Antibody recognition of a Caldivirga transcription elongation factor

The surface that this antibody Fv covers on the Caldivirga transcription elongation factor has two parts. One is an arginine-rich stretch near the N-terminus, mostly loop. The other is a serine-rich loop running into a helix that presents acidic, basic and aliphatic side chains. All structures and binding effects described here are computed predictions, and none is a laboratory measurement.

Target sequence: MATLRYRCPYCGTRLTMISGGDELMVGCSKCGIYVIVNIDDALREVDSNVSSESVEKALARVMYKKYLMYSVKAMAVRESAKSINNSPQGR

Starting Fv: VH: EVQLVESGGGLVKPGGSLRLSCAASGFTLSDDDMHWVRQTPEKRLEWVATISRLLGRTYFPDSVKGRFTISRDNAKNSLYLQMNSLRAEDTAVYYCARLDTGDTPPEFRDKEVWGQGTTVTVSS VL: DIVMTQTPLSLSVTPGQPASISCKSSQRYKKKKKNNYLNWYLQKPGQSPQLLIYYVSNRDSGVPDRFSGSGSGTDFTLKISRVEAEDVGVYYCMQEYSGLYTFGGGTKVEIK

Modelled complex:
Amino acid sequence: MATLRYRCPYCGTRLTMISGGDELMVGCSKCGIYVIVNIDDALREVDSNVSSESVEKALARVMYKKYLMYSVKAMAVRESAKSINNSPQGR
Amino acid sequence: EVQLVESGGGLVKPGGSLRLSCAASGFTLSDDDMHWVRQTPEKRLEWVATISRLLGRTYFPDSVKGRFTISRDNAKNSLYLQMNSLRAEDTAVYYCARLDTGDTPPEFRDKEVWGQGTTVTVSS
Amino acid sequence: DIVMTQTPLSLSVTPGQPASISCKSSQRYKKKKKNNYLNWYLQKPGQSPQLLIYYVSNRDSGVPDRFSGSGSGTDFTLKISRVEAEDVGVYYCMQEYSGLYTFGGGTKVEIK
């Protein structure tokens, strides 16, 4: 488990990245928002963008972008649930 | 207070081995990329090892590749540099460091941290 | 491997006068975006190196605004608009490229 230098845009808590098996997960423990991807798919995305960055920097950036995109959707669902009295548990 | 403290330096003959330790306090060492940087008697700074925070990948310059290894012990919050097949040119003050090259958005930056250094002398 | 060349090797500066230090990378760009993972460090006498500037031009927290960095790709410059007695020491640039780190040879700055 590693704490990223990137922070959740909603609460400011550092994002957490976990690798296990063939999966890579990034999320905010305070907001309960997580993104899970296949490690090899994430590494292929890093490799397809030839860069002067280290693999770790490029991977963290790829995963941070995925978190940002997903977190917008997850937060929009939570706002709708508050107005409709239907609040699914985040997982 | 964030702090790095190196130890394990000393006098060693060419071909010998030495293990350096770096104790971290005030932060979880495995949360960051960690590095060893040495300063030669001529005051040149040379990077010698990295261990990455996520996948534990290790990186070395050609000058030490195959002779040095880097590791960490998360339970002790400590970083290690194992130096084998030492040469006179490895004589230096060895620093452990948490380096930052600015790839993180400014509002999320942690300060860069260097230890005080430990001296390794490789001499016949 | 990348070589980082710093000039000059030493400076003797009257207090209040400007100083400029150049750092050039041997890295040649072929197809990639310029590499701007470049930092500047000051090592004061008897101390460990300390970060001054990261990512070419960003001052680290607590660094006076008389320090500024500029450049891109292979050519970088550190400027001190007015040198003070506390600025004495050795200045180093460092570039990170694909997980490899390379320091410049250093520039000694003295007051005189």

Binder residues are labelled HC (heavy chain) or LC (light chain), and unlabelled residues belong to the target. Numbering is sequential along each chain. Each variant is made from the working design, the best so far, which at first is the starting Fv.

1. HC R57S + LC S98R replaces an arginine that forms a salt bridge with target Glu56 and a serine whose backbone hydrogen-bonds to that of target Ser52. The binder bearing this pair is predicted to hold the target far less well than the working design. No reliable binding geometry emerges. Losing the charge partner of Glu56 is a plausible cause, though the substitutions are not tested separately.

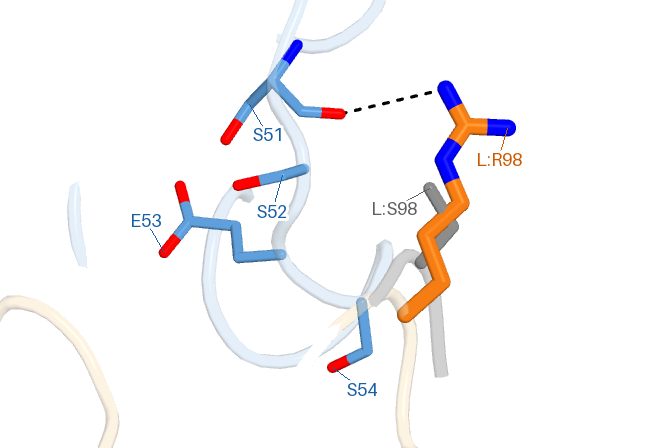
LC S98R beside target Ser51 to Ser54, with the old side chain gray, the new one orange and target residues blue. Each close-up shows one of several predicted models, with close polar atoms joined by dashes; only those that persist from model to model count as bonds in the text.

2. HC D32E + HC S52T lengthens an aspartate that grazes Arg14 and adds a methyl group to a serine that lies against Glu56 and hydrogen-bonds to it. The pair is predicted to be strongly affinity-reducing. The modelled complex is uncertain, but a branched side chain may fit poorly so close to Glu56.

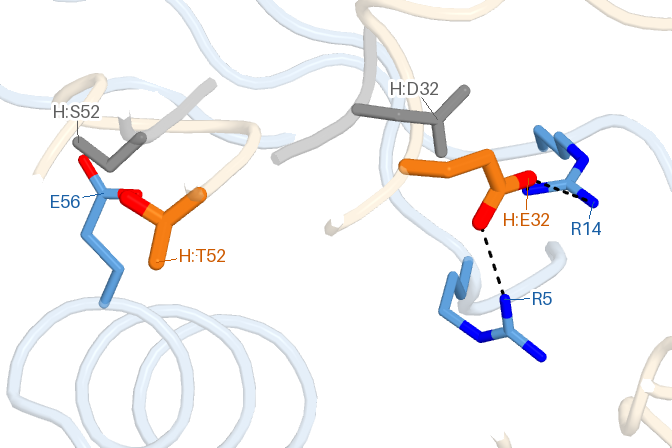
HC D32E + HC S52T with target Arg5, Arg14 and Glu56.

3. HC G102L + LC S98R changes a glycine with no lasting target contact and the serine paired with the Ser52 backbone. Computed affinity is far lower than the working design's, and the binder cannot be placed with confidence. Glycine permits backbone shapes that leucine disfavors, so CDR-H3 may be distorted.

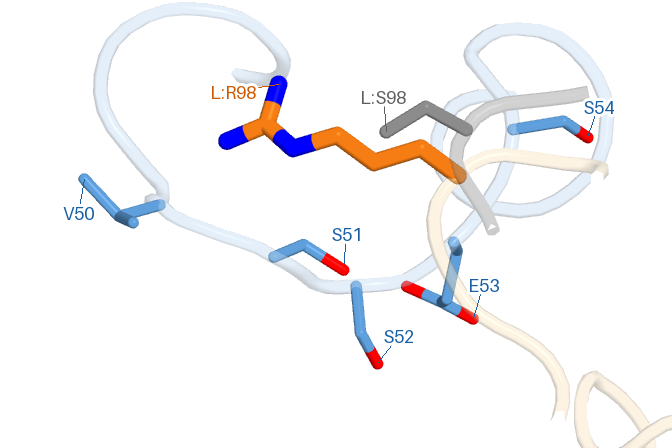
LC S98R with target Val50 to Ser54.

4. HC D32E + HC R53A alters the aspartate at the edge of Arg14 and truncates an arginine resting against Ala2. This binder is expected to hold the target less well than the working design. Its contacts are unresolved, although alanine may be too small to engage the target's N-terminus.

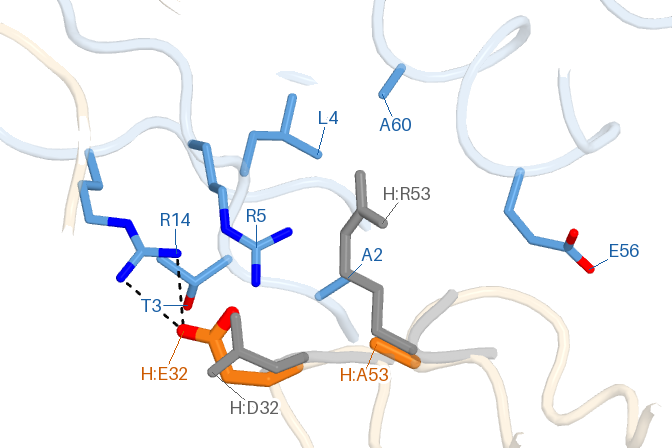
HC D32E + HC R53A with target residues including Ala2, Thr3, Arg5 and Arg14.

5. HC T104V + LC Y97F takes the hydroxyl from both a threonine that brushes Arg5 and a tyrosine lying against Ser52. The prediction classes the pair as affinity-reducing. No dependable structure results, so contacts cannot explain the loss or assign it to either substitution.

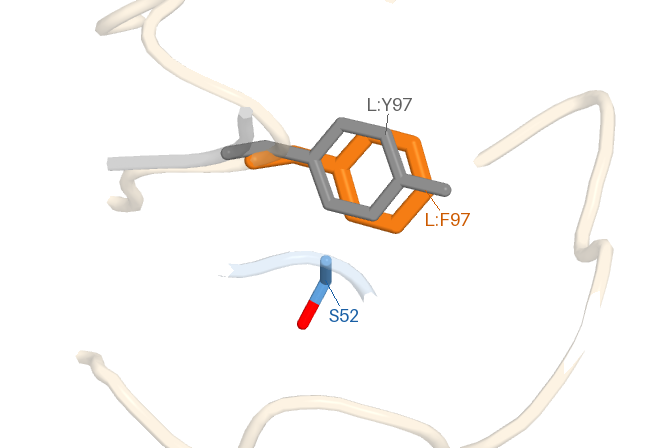
LC Y97F with target Ser52.

6. HC R53N + LC S98R replaces the arginine against Ala2 and the serine bonded to the Ser52 backbone. Predicted affinity is higher, and this becomes the working design. HC Asn53 hydrogen-bonds to the Thr3 backbone. LC Arg98 keeps the backbone pairing with Ser52, adds a bond to the Ser51 backbone and lies along Ser52 and Glu53. The binder also shifts, bringing HC Leu54 against Leu4 and Glu56 and giving HC Asp31 a backbone hydrogen bond with Arg14. Satisfying the exposed backbone of both target loops probably helps. LC S98R also appears in variants 1 and 3, so it does not ensure a gain.

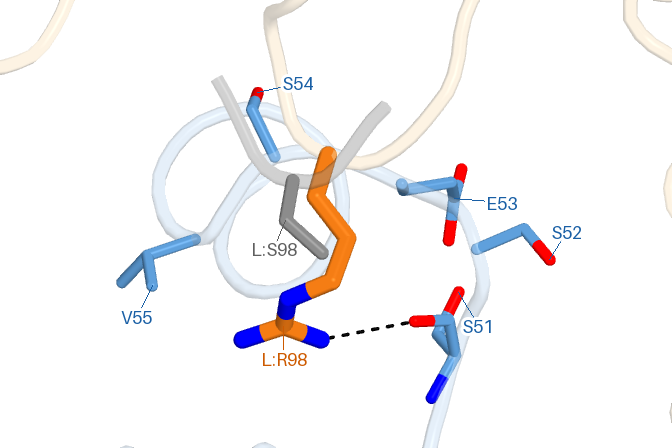
LC S98R with target Ser51 to Val55.

7. LC G99Y + LC Y101Q enlarges a glycine that skims Ser54 and replaces a tyrosine hydrogen-bonded to Lys57. The binder is predicted to adhere far less well than the working design and has no well-defined placement. A ring at the glycine position may crowd the start of the target helix or reshape CDR-L3.

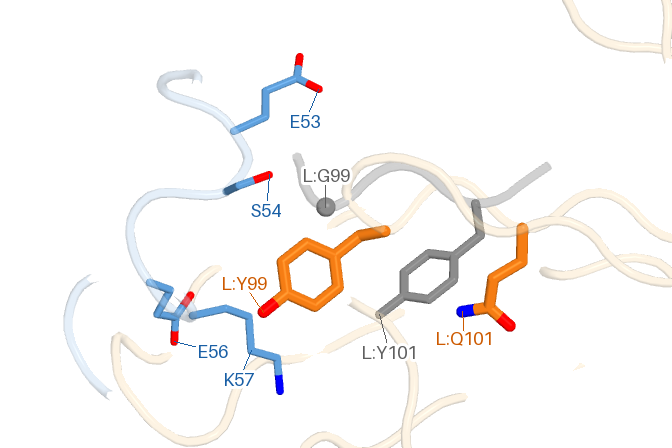
LC G99Y + LC Y101Q with target Glu53, Ser54, Glu56 and Lys57.

8. HC L54F + LC D60A changes a leucine nestled among Leu4, Met17, Glu56 and Ala60, and an aspartate without steady target contact. The computed effect is a large reduction in affinity. The new contacts are uncertain, but a recess that suits leucine may not admit a larger, rigid ring.

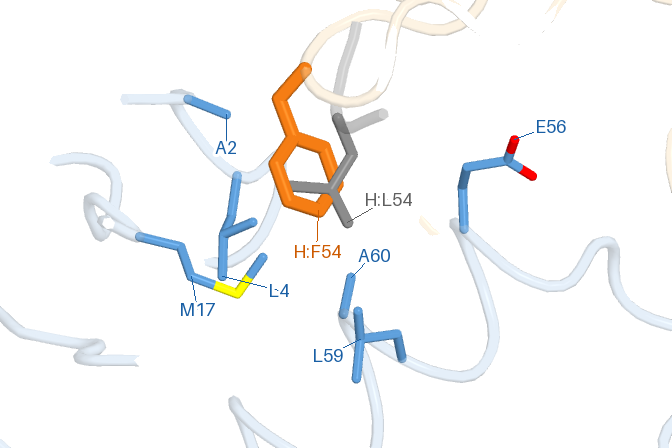
HC L54F, laid onto the earlier design's pose, with target Ala2, Leu4, Met17, Glu56, Leu59 and Ala60.

9. LC E96Y + LC R98F puts aromatic rings in place of the glutamate salt-bridged to Lys57 and the arginine running along Ser51 to Glu53. Modelled affinity is far lower, with no trustworthy geometry. Tyrosine lacks the charge to pair with lysine, and a phenyl ring cannot donate hydrogen bonds as arginine does, so either substitution could contribute.

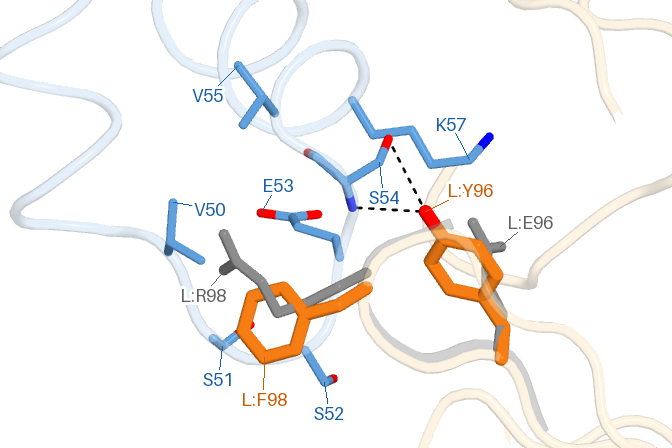
LC E96Y + LC R98F with target Val50 to Val55 and Lys57.

10. HC L55K + LC K33Y replaces a leucine against Glu56 and a lysine against Val50. This binder is expected to hold the target far more weakly than the working design. Although lysine near Glu56 might seem complementary, no reliable complex supports such a pairing, and the cause of the loss remains open.

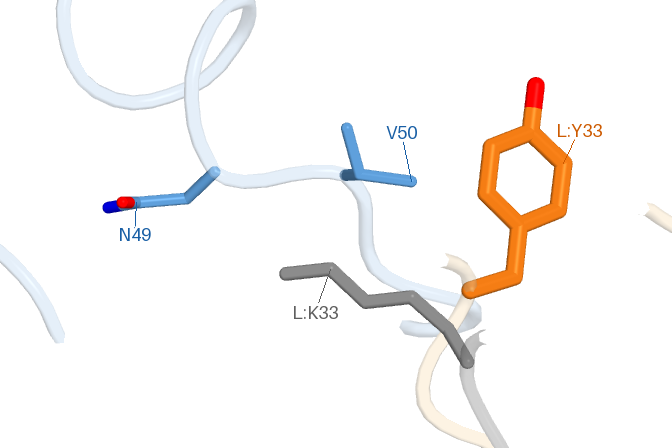
LC K33Y with target Asn49 and Val50.

11. HC D100N + HC K111I neutralizes an aspartate that lies against Arg5 in a salt bridge, and a lysine with no lasting target contact. The pair is predicted to be roughly affinity-neutral and is not kept. HC Asn100 hydrogen-bonds to Arg5, while HC Ile111 makes no steady contact. HC Thr101 gains a hydrogen bond to Lys57, and LC Arg98 leaves Glu53. A neutral acceptor seems an adequate partner for Arg5 in this setting.

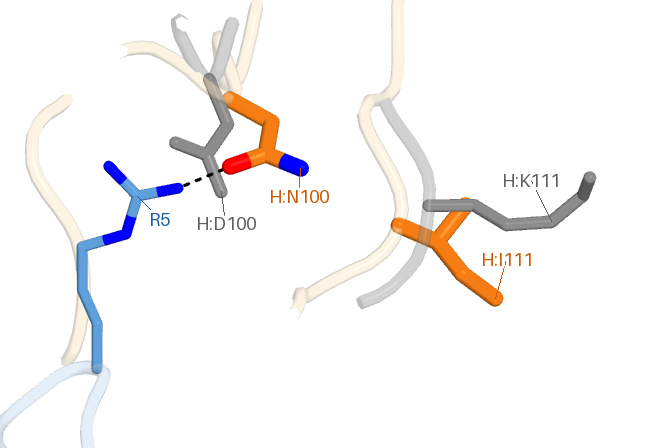
HC D100N + HC K111I with target Arg5.

12. HC T104V + LC Y101N changes a threonine now without steady contact and the tyrosine bonded to Lys57. Computed affinity is higher, and both substitutions enter the working design. HC Val104 rests against Arg5, whereas LC Asn101 has no lasting partner on the target. HC Thr101 gains a backbone hydrogen bond with Arg5 and a bond to Lys57, and HC Phe108 reaches Tyr6. Some packing is lost at Val50, at Glu53 and between HC Asp100 and Arg5. Better seating of CDR-H3 is a likely reason for the gain, although variant 5 shows that valine does not guarantee one.

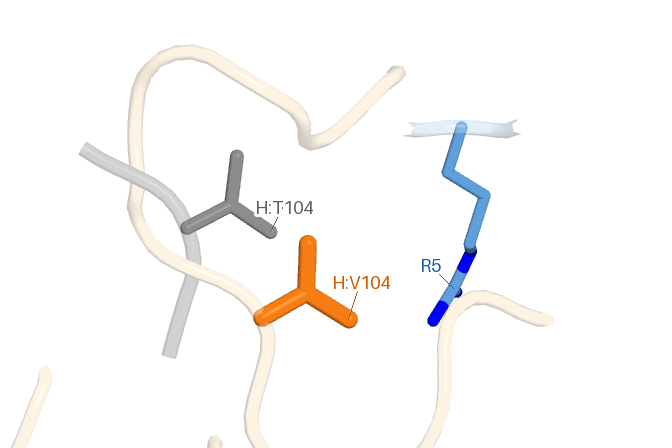
HC T104V with target Arg5.

13. HC N53A + HC D100N removes the amide bonded to the Thr3 backbone and the charge paired with Arg5. The binder is predicted to adhere far less well than the working design, and its placement is unresolved. Because HC D100N is tolerated in variant 11, suspicion falls on the lost bond to Thr3, though the background differs.

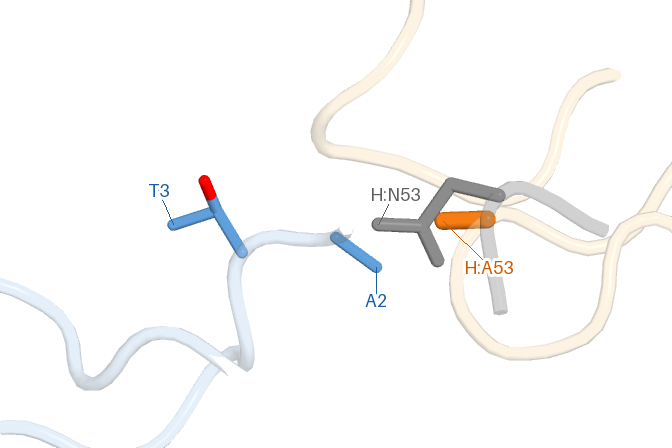
HC N53A with target Ala2 and Thr3.

14. HC S52G + HC L55F alters the serine hydrogen-bonded to Glu56 and the leucine now touching Glu56 and Leu59. The prediction marks the pair as strongly affinity-reducing. HC Gly52 loses contact, while HC Phe55 keeps the leucine's partners. HC Leu54 leaves Ala60 and HC Thr101 loses its backbone bond with Arg5, although HC Asp32 gains a salt bridge to that arginine. CDR-H2 probably fits the helix less closely.

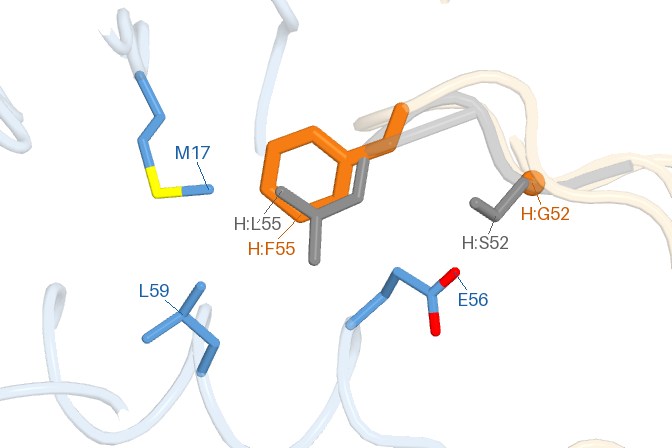
HC S52G + HC L55F with target Met17, Glu56 and Leu59.

15. HC S52H + HC F108L changes the same serine at Glu56 and a phenylalanine lying against Tyr6, Arg7 and Tyr64. Predicted affinity is lower than the working design's. HC His52 hydrogen-bonds to Ser54 and touches Glu56 and Lys57, but HC Leu108 makes no steady contact. The histidine's new contacts apparently cannot make up for a flat ring suited to tyrosine and arginine neighbors.

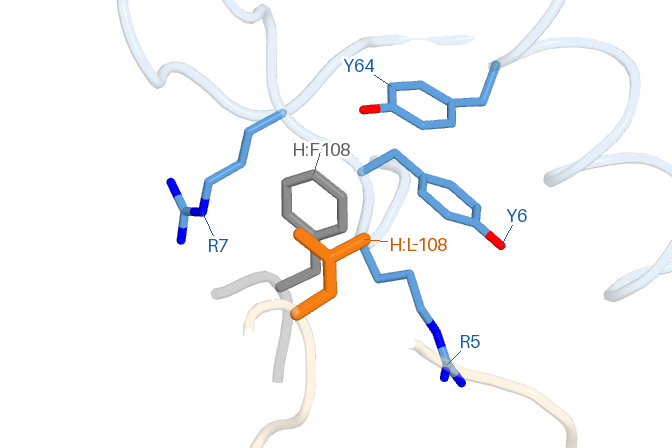
HC F108L with target Arg5, Tyr6, Arg7 and Tyr64.

16. HC S52N + HC Y59T replaces a serine and a tyrosine that each touch and hydrogen-bond to Glu56. This binder is expected to hold the target less well than the working design. HC Asn52 touches Glu56 without bonding, and HC Thr59 loses contact. Arg5 gains salt bridges to HC Asp32 and HC Asp110 but loses its contacts with HC Thr101 and HC Val104. Depriving the Glu56 carboxylate of hydroxyl donors is the likely cost.

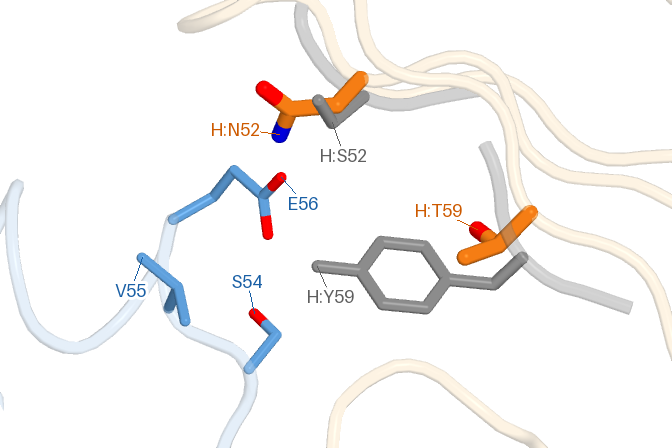
HC S52N + HC Y59T with target Ser54, Val55 and Glu56.

17. HC D32E + LC N101Y lengthens an aspartate now salt-bridged to Arg14 and restores tyrosine where asparagine makes no steady contact. The pair is predicted to be affinity-enhancing and is carried forward. HC Glu32 keeps the bridge, and LC Tyr101 only grazes Lys57. HC Asp103 gains a salt bridge to Arg5 and contact with Lys57, and HC Val104 reaches Tyr6, while HC Ser52 and HC Thr101 lose their hydrogen bonds to the target. The benefit may come from this rearrangement, and neither substitution can be credited alone.

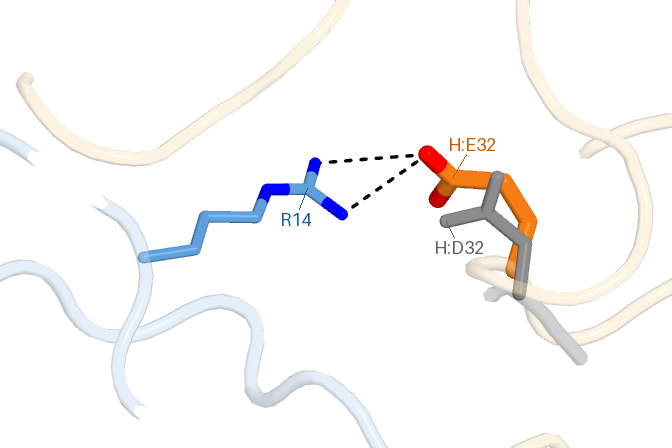
HC D32E with target Arg14.

18. HC E32G + HC L55V removes the glutamate paired with Arg14 and shortens the leucine against Glu56 and Leu59. Computed affinity is far lower than the working design's, and no dependable complex emerges. Lost charge pairing and a shorter reach toward the helix are both plausible causes.

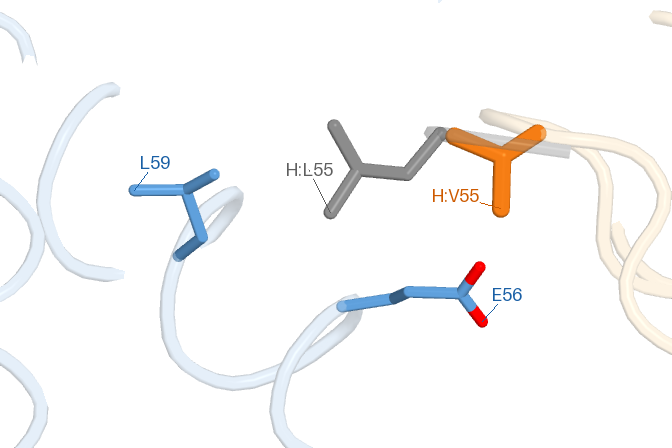
HC L55V with target Glu56 and Leu59.

The best design overall is variant 17, which differs from the start by HC D32E + HC R53N + HC T104V + LC S98R. It is predicted to bind far better than the starting Fv, with moderate confidence in the modelled interface.

Final Fv: VH: EVQLVESGGGLVKPGGSLRLSCAASGFTLSDEDMHWVRQTPEKRLEWVATISNLLGRTYFPDSVKGRFTISRDNAKNSLYLQMNSLRAEDTAVYYCARLDTGDVPPEFRDKEVWGQGTTVTVSS VL: DIVMTQTPLSLSVTPGQPASISCKSSQRYKKKKKNNYLNWYLQKPGQSPQLLIYYVSNRDSGVPDRFSGSGSGTDFTLKISRVEAEDVGVYYCMQEYRGLYTFGGGTKVEIK

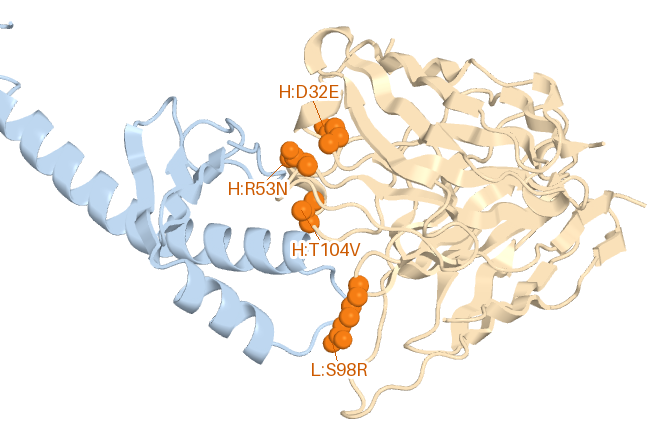
The whole final complex, with the target pale blue, the binder pale orange and side chains that differ from the start as orange spheres.

On the target's N-terminal stretch, the predictions favor acidic partners for the arginines: HC Glu32 and HC Asp110 at Arg14, and HC Asp100 and HC Asp103 at Arg5. Beside these they favor a small hydrophobic side chain at HC 104, an aromatic ring at HC 108, and hydrogen bonds to Thr3 from HC Asp31 and HC Asn53.

On the helix, they favor surrounding Glu56 with a small serine at HC 52, a positive charge at HC 57 and a tyrosine hydroxyl at HC 59. Leucines at HC 54 and HC 55 cover the adjoining aliphatic surface, and LC Glu96 pairs with Lys57. Along the serine-rich loop, LC Arg98 bonds to the backbone, supported by LC Tyr37 and LC Tyr97.

The predictions disfavor resizing HC Ser52 or those leucines, truncating HC 53 to alanine, putting bulk in place of HC Gly102 or LC Gly99, and removing the charge partners of Arg14, Glu56 or Lys57. Because every variant carries a pair of substitutions, these preferences for single positions remain inferences.